Minibinder design against a Sphingopyxis PRC-barrel domain-containing protein

The target was a PRC-barrel domain-containing protein from Sphingopyxis.

Target sequence: MRTIMLAALSATLLAACSDANEAAEDRLEKSAETSASVAGPVPAAFGLSEAELLNADIVGAEGKEVGDVAQVLRASDGKVDRLLVEVEGSNPDRYVELPILGLRTVVNGDDTDLATSLTRADLMAMPEVPLPKA

Starting binder sequence: NESEEKLEKLLKLLIKLGKKAGMPEEMTDKLIENYKSKKMKSIKANIYIAMSYIYARKDFLKKEPNDAETKEYLKKADEINELLIELEEENQ

Structure prediction before any mutation:
């Protein structure tokens, strides 16, 4: 009985960890979208709204995407000072705080992206930011 | 000359705060080596990586009791931002 419960608990914990990570990413996405909706079309950084920043790719020194903006982060004075970025091709998904200093806009047709002089390896060298748990 | 002085001040602050923020010693060594070797592109990358450590610790410290060490950390983090903004404007 107890051995069966321990085995079932272990399987449940593994499934719960996988579901918890996916749920945490869903909460992050919805929180970022809600913040962008509340902020509206008001410029947040680089003359872009939060919604435009959330749609931006982070393009590296070689012109390739190195990450996606997952959240717009603000200092205590309300100014955007960094972005939460999911590093391109990371597995498991890796999130890092990227300073907005040194980023510049790149307009390509209807899209606006953010260019960095950093490589994907540079982003991977940044400390991982754990997603908040339920 | 003025830019070089600002860069040196920035690097000293980054190393000091980066160590408090858990930045690996290897990053400190890279900052120093790249500065001495005048590898400006590598210096910029190291600076932004160090800033990521400093930001992560800043966010953590906002949840702790406000004491003199925390206040000094936050003040120096602001000074780093100001120096970096000035350097970016001069070089870009």

All structures and binding outcomes described here were computed rather than measured.

The first variant, Tyr55His/Ala56Gly, was predicted to bind more weakly than the starting design, which served as the template until a variant bettered it. On binder helix 3, Tyr55 had rested against the target's Asp81, Arg82 and Pro99, whereas the smaller histidine reached only Arg82. Gly56 gave up a faint contact with target Pro127, and binder Asp59 lost its salt bridge to Arg82. Reduced packing and glycine's poor helix propensity may both have contributed.

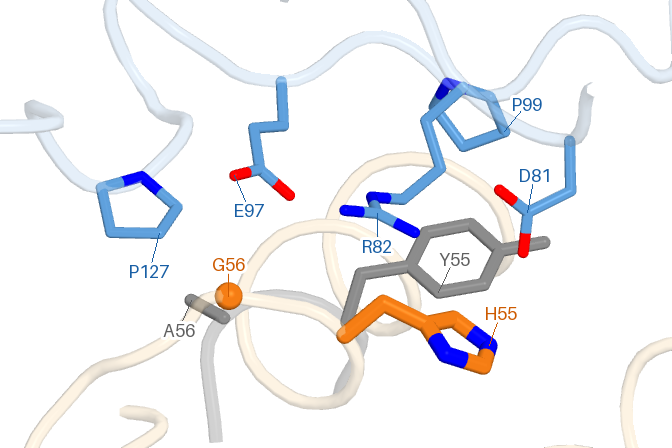
Tyr55His/Ala56Gly beside target Asp81, Arg82, Glu97, Pro99 and Pro127, with old side chains gray, new ones orange and target residues blue. The close-ups each come from a single predicted structure, whose polar contacts are dashed; the text goes by what most predictions agree on, which may be fewer bonds.

Leu84Trp, on helix 4, was expected to hurt binding. The leucine had made a nonpolar contact with target Leu101. The variant could not be placed reliably, so crowding by the bulky indole is only a possible explanation.

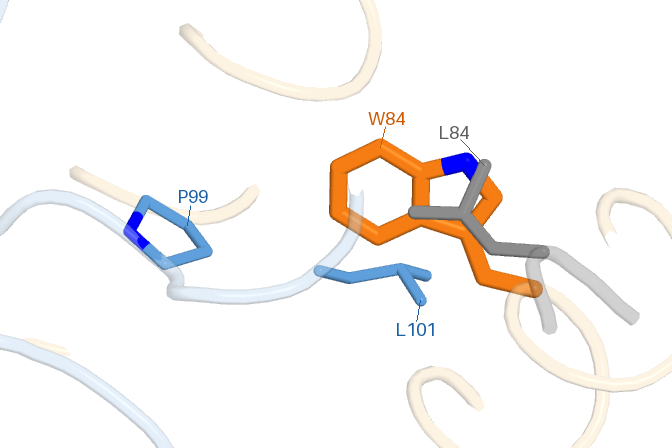
Leu84Trp near target Pro99 and Leu101.

With Tyr48Leu/Asp59Gln/Leu84Thr, the modelled interface deteriorated. Leu48 kept the tyrosine's contacts with target Leu101 and Leu118, but neutral Gln59 gave up the salt bridge to target Arg82, and the shorter Thr84 no longer held Leu101. The bridge from binder Lys58 to target Asp81 also disappeared. New packing by binder Met51 on target Pro99 and Leu101 apparently did not compensate.

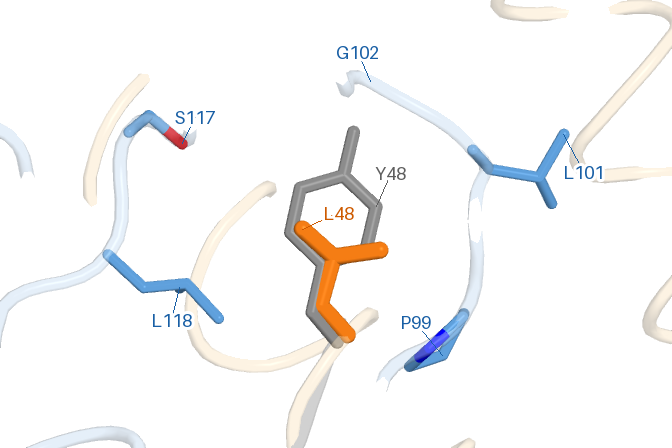
Tyr48Leu with target Leu101, Gly102 and Leu118.

Ala45His/Tyr48Phe/Asp59Glu was strongly disfavored by the calculation. It enlarged a residue that had grazed target Leu118 and Asp122, removed the hydroxyl of Tyr48, and lengthened the acid paired with target Arg82. No dependable binding geometry emerged to show which change mattered.

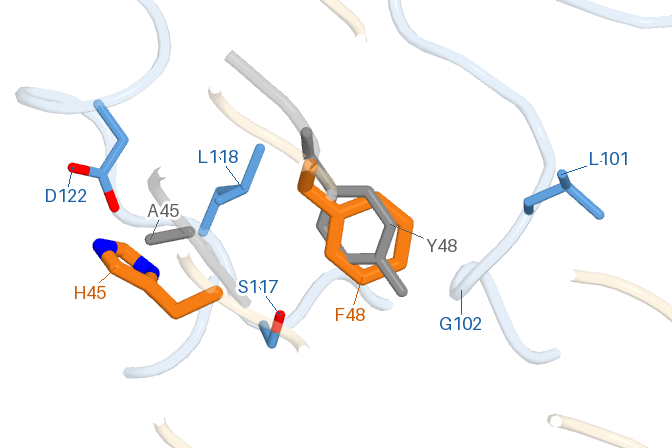
Ala45His and Tyr48Phe near target Leu101, Ser117, Leu118 and Asp122.

For Ala56Ser/Leu84Lys/Glu88Arg, predicted binding was much weaker. In the template, Leu84 lay against target Leu101 and Glu88 skimmed target Gly102. Positive charges may suit that uncharged loop poorly, although the variant's placement was uncertain and Ser56 could also have played a part.

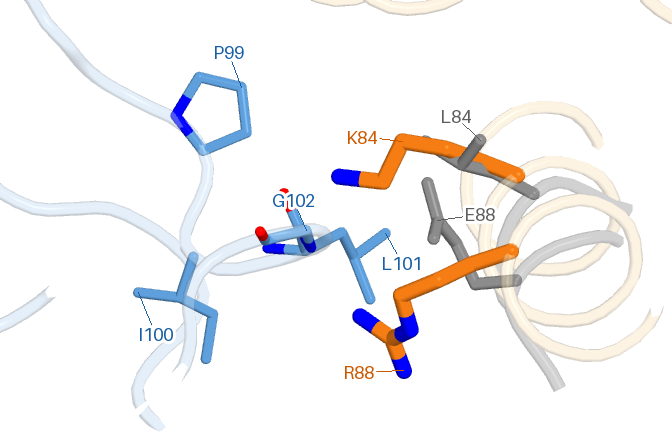
Leu84Lys and Glu88Arg, overlaid on the template's pose, near target Leu101 and Gly102.

Ser52Ala was disfavored by the calculation. The serine had formed a hydrogen bond to the backbone of Glu97, in a target strand. Alanine kept the contact with target Met126 and added one with Pro127, which suggests that the hydroxyl's bond was worth more than the extra packing.

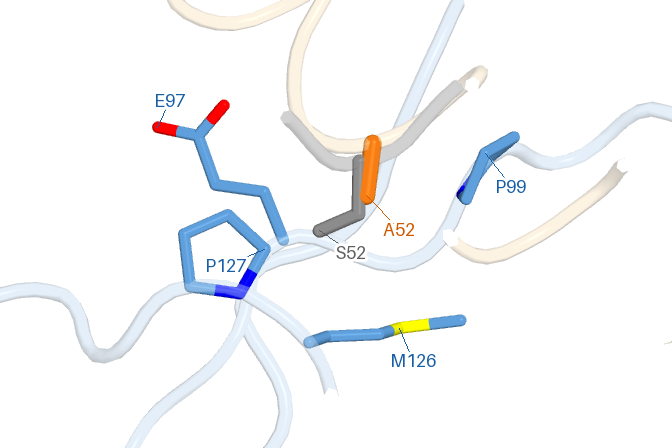
Ser52Ala among target Glu97, Pro99, Met126 and Pro127.

Ala45Val/Tyr53Leu/Ile85Glu was predicted to bind far more weakly. Tyr53 had leaned on target Pro127, and Ile85 on target Leu101. Losing an aromatic partner for the proline and setting a carboxylate beside the leucine were both plausible costs, but the new contacts could not be established.

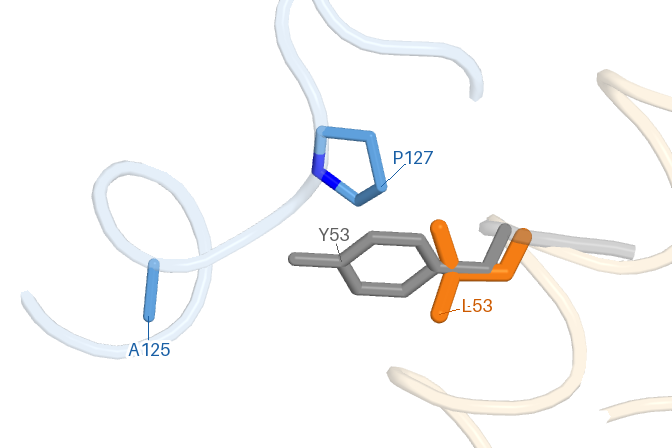
Tyr53Leu beside target Ala125 and Pro127.

Ile49Ser was expected to hurt binding greatly. Isoleucine had nestled against target Asp122, Ala125 and Met126, where a helix runs into a loop. With serine the binder found no convincing position, probably because so small and polar a side chain could not fill that space.

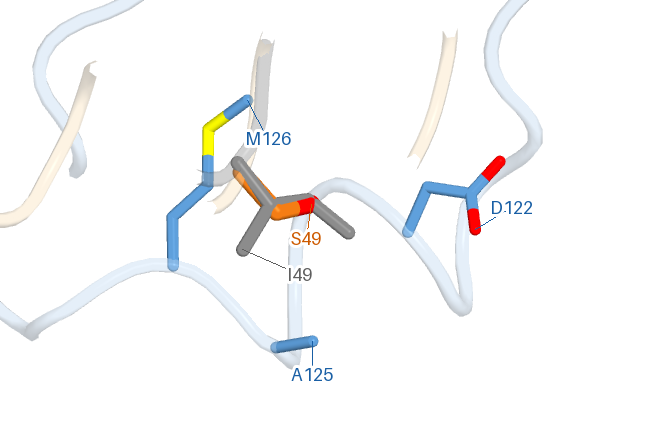
Ile49Ser, overlaid on the template's pose, with target Asp122, Ala125 and Met126.

Leu84Lys/Glu88Lys made predicted binding much weaker, and the modelled complex was unreliable. Ala56 was intact this time, so changes on helix 4 were sufficient for a large loss. Replacing the hydrophobic partner of target Leu101 may have been responsible, as may the charge reversal near target Gly102.

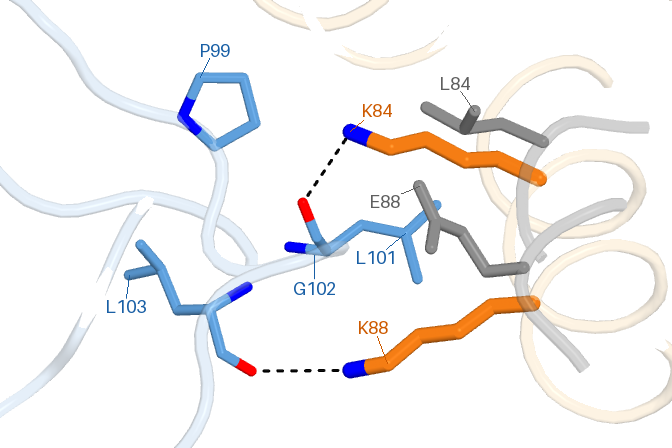
Leu84Lys/Glu88Lys near target Leu101, Gly102 and Leu103.

Ile49Thr/Tyr55Asp/Asp59His was heavily disfavored by the calculation. The replaced residues had supplied packing around target Met126, an aromatic contact with target Pro99 and the salt bridge to target Arg82. Asp55 might also have been repelled by target Asp81, but no trustworthy arrangement was available to check this.

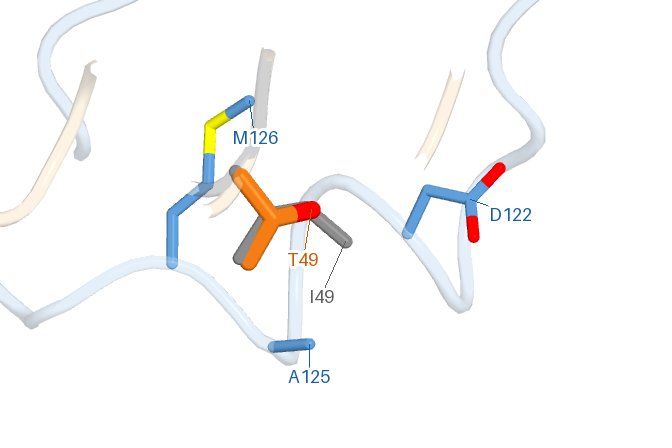
Ile49Thr, overlaid on the template's pose, beside target Asp122, Ala125 and Met126.

With Ala45Leu/Tyr53Ala, the modelled interface deteriorated sharply. The edits added nonpolar bulk near target Leu118 and Asp122 and removed the ring that had covered target Pro127. Either could explain why the binder no longer settled in a clear position.

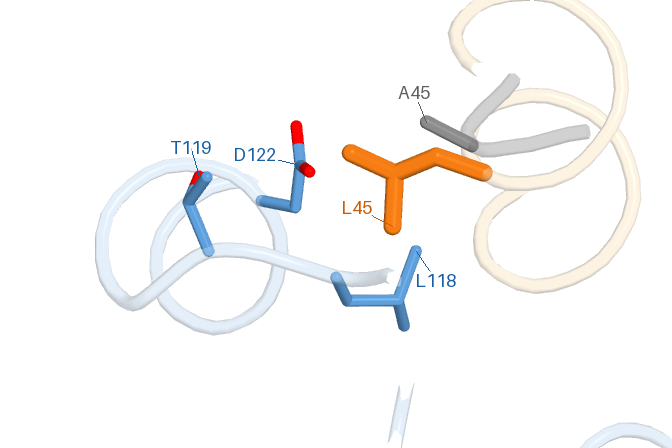
Ala45Leu, overlaid on the template's pose, near target Leu118, Thr119 and Asp122.

Asp59Glu alone was predicted to bind much more weakly. Aspartate had paired with target Arg82 while lying close to the like-charged target Glu97. Glutamate kept the charge, so its extra methylene may have upset that spacing, though its position was uncertain. This edit could by itself have accounted for the result with Ala45His/Tyr48Phe/Asp59Glu.

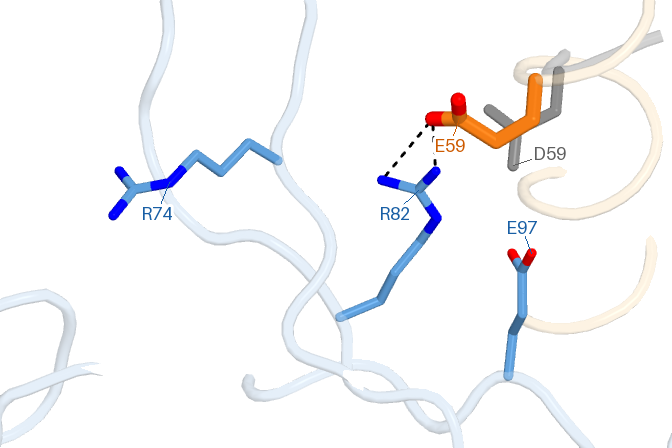
Asp59Glu with target Arg74, Arg82 and Glu97.

Ile49Leu was expected to hurt binding severely, and it yielded no reliable complex. Leucine matches isoleucine in size and is similarly hydrophobic, but it branches farther from the backbone. The surface formed by target Asp122, Ala125 and Met126 therefore seemed to select for shape.

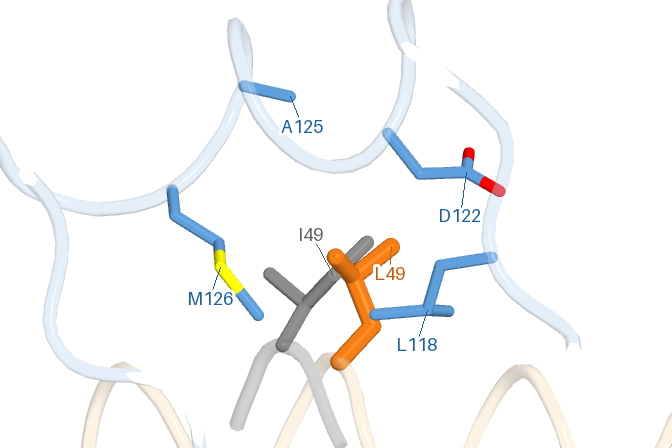
Ile49Leu among target Leu118, Asp122, Ala125 and Met126.

Met27Leu/Tyr53Trp was predicted to bind more tightly and became the template. Trp53 preserved the packing on target Pro127 and added a hydrogen bond to the backbone of target Ala125, as an indole NH is equipped to do. Position 27, on binder helix 2, had no persistent target contact before or after. Tryptophan was thus the likelier contributor, but neither edit was tested alone.

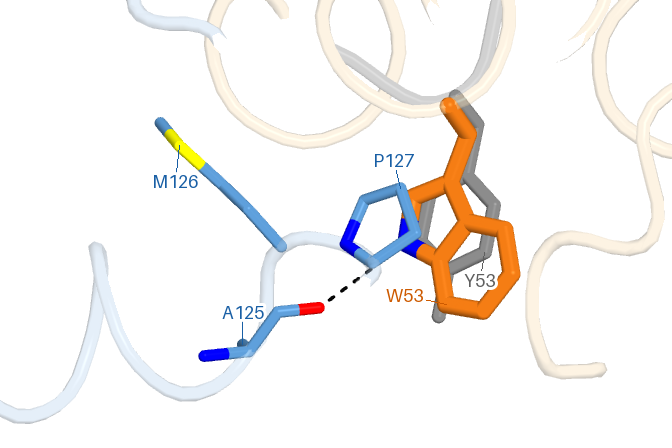
Tyr53Trp beside target Ala125, Met126 and Pro127.

With Trp53Tyr/Ala56Met/Lys58Arg, the modelled interface improved, and this variant, still carrying Leu27, became the template. Alanine had only brushed target Glu97 and Pro127, whereas the long, flexible methionine lay along target Pro127, Glu128 and Val129. Arg58 retained the salt bridge to target Asp81, and binder Met51 gained a contact with target Pro99. Returning to tyrosine cost the bond to target Ala125, a loss plausibly outweighed by the wider packing, although the edits were not separated.

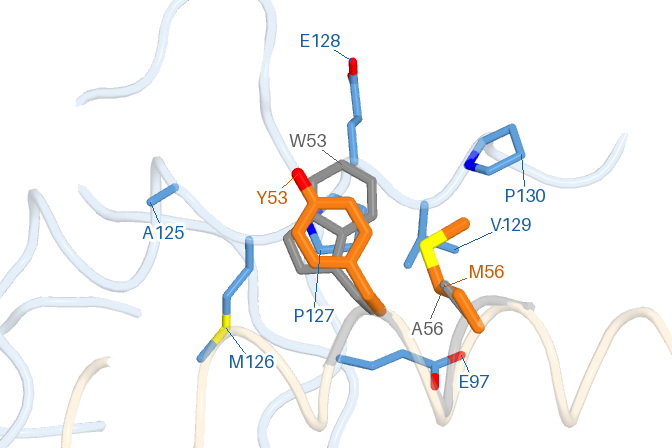
Ala56Met and Trp53Tyr near target Glu97, Ala125, Pro127, Glu128 and Val129.

For Ile49Phe/Tyr55Ser, predicted binding was far weaker, with no well-defined placement. Phenylalanine may have been too large for the isoleucine's site beside target Met126, while serine lacked the ring that had met target Arg82 and Pro99.

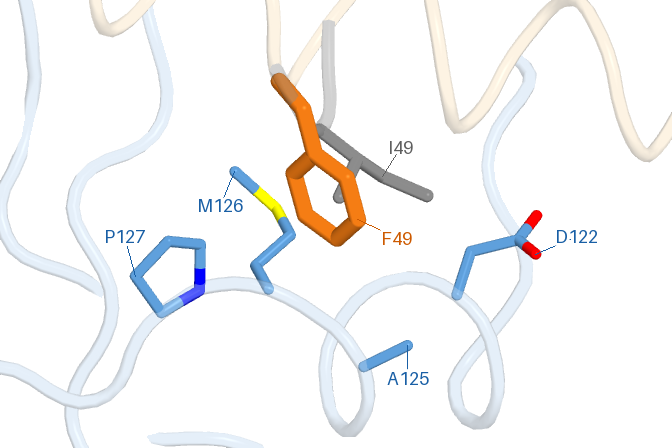
Ile49Phe with target Asp122, Ala125, Met126 and Pro127.

Ala45Asn was favored by the calculation and was carried into the template. Where alanine had made only glancing contact with target Leu118 and Asp122, asparagine packed against target Ser117 and Leu118 and hydrogen-bonded to both the backbone and side chain of Ser117. Binder Tyr53 also gained a bond to the backbone of target Ala125, while binder Met51 lost its contact with target Pro99. The amide's ability to donate and accept hydrogen bonds probably explained the gain.

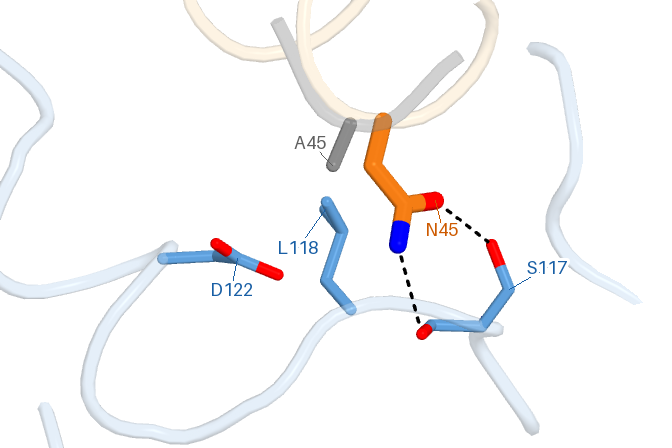
Ala45Asn beside target Ser117, Leu118 and Asp122.

Tyr48Trp/Met56Ser/Arg58His caused the modelled interface to deteriorate greatly. Trp48 held target Gly102 and Leu118 but lost Leu101, Ser56 only grazed the surface that methionine had covered, and His58 dropped the salt bridge to target Asp81. Binder Asn45 also lost part of its hold on target Ser117, and binder Ile49 parted from target Ala125, suggesting that the disturbance spread along helix 3.

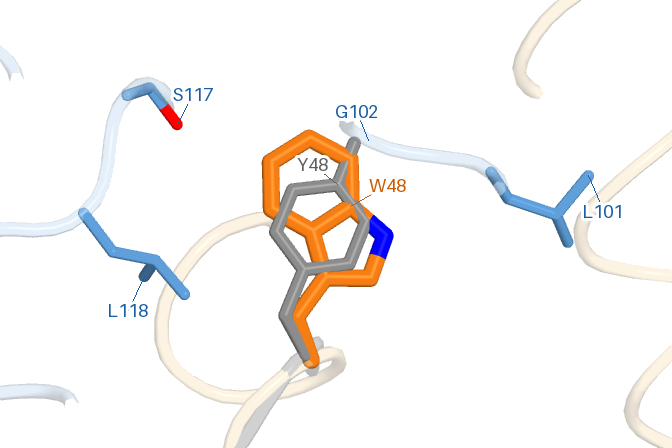
Tyr48Trp among target Leu101, Gly102, Ser117 and Leu118.

Asp59Pro was predicted to bind much more weakly. The salt bridge to target Arg82 vanished, as did the bond from binder Tyr53 to target Ala125. Proline has neither a charge nor a backbone NH, so it may have distorted the helix as well as removing the ion pair.

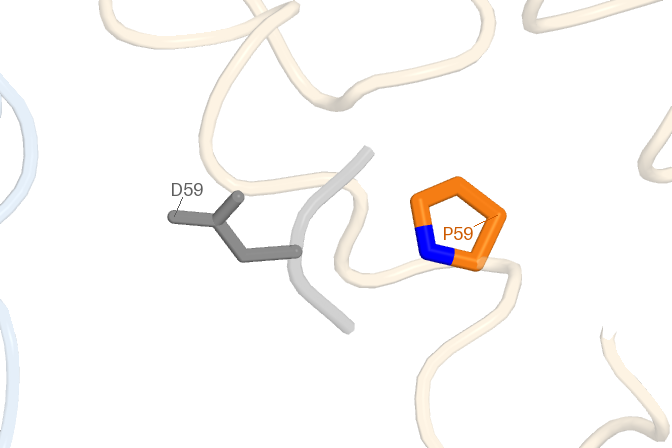
Asp59Pro, with the template overlaid on the variant's pose and no target residue near enough to draw.

The best design by prediction was the template established by Ala45Asn. It differed from the start by Met27Leu/Ala45Asn/Ala56Met/Lys58Arg, was predicted to bind far more tightly, and had a confidently modelled interface.

Final binder sequence: NESEEKLEKLLKLLIKLGKKAGMPEELTDKLIENYKSKKMKSIKNNIYIAMSYIYMRRDFLKKEPNDAETKEYLKKADEINELLIELEEENQ

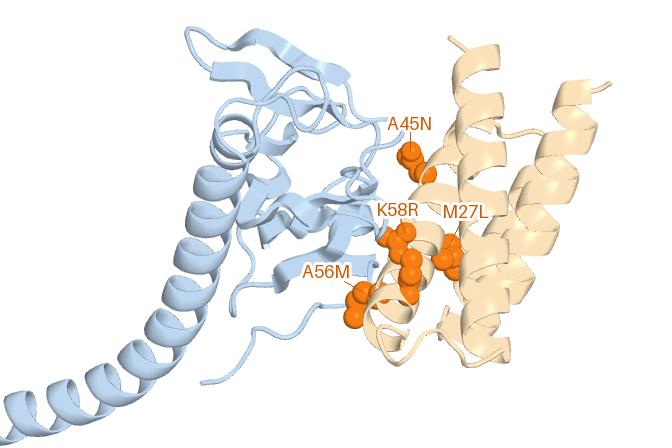
The final complex, with the target pale blue, the binder pale orange and the side chains of Met27Leu/Ala45Asn/Ala56Met/Lys58Arg as orange spheres.

The predictions favored an interface carried by binder helix 3, with close packing supported by hydrogen bonds to the target backbone. Those bonds came from an amide at position 45 for target Ser117, a small hydroxyl at 52 for target Glu97, and an aromatic donor at 53 that reached target Ala125 while covering Pro127. For packing, the preferred residues were isoleucine at 49, tyrosines at 48 and 55, and methionine at 56 along target Pro127 to Val129, though positions 48, 55 and 56 were only changed alongside others. A positive residue at 58 and aspartate at 59 complemented target Asp81 and Arg82, while nonpolar Leu84 and Ile85 on helix 4 covered target Leu101.

The calculations disfavored even conservative replacement of binder Ile49 or Asp59, as well as loss of the hydroxyl at 52 and tryptophan at 84. They also disfavored combinations that shrank the aromatic residues at 53 or 55 or put charges at 84 or 85, against the target's Leu101.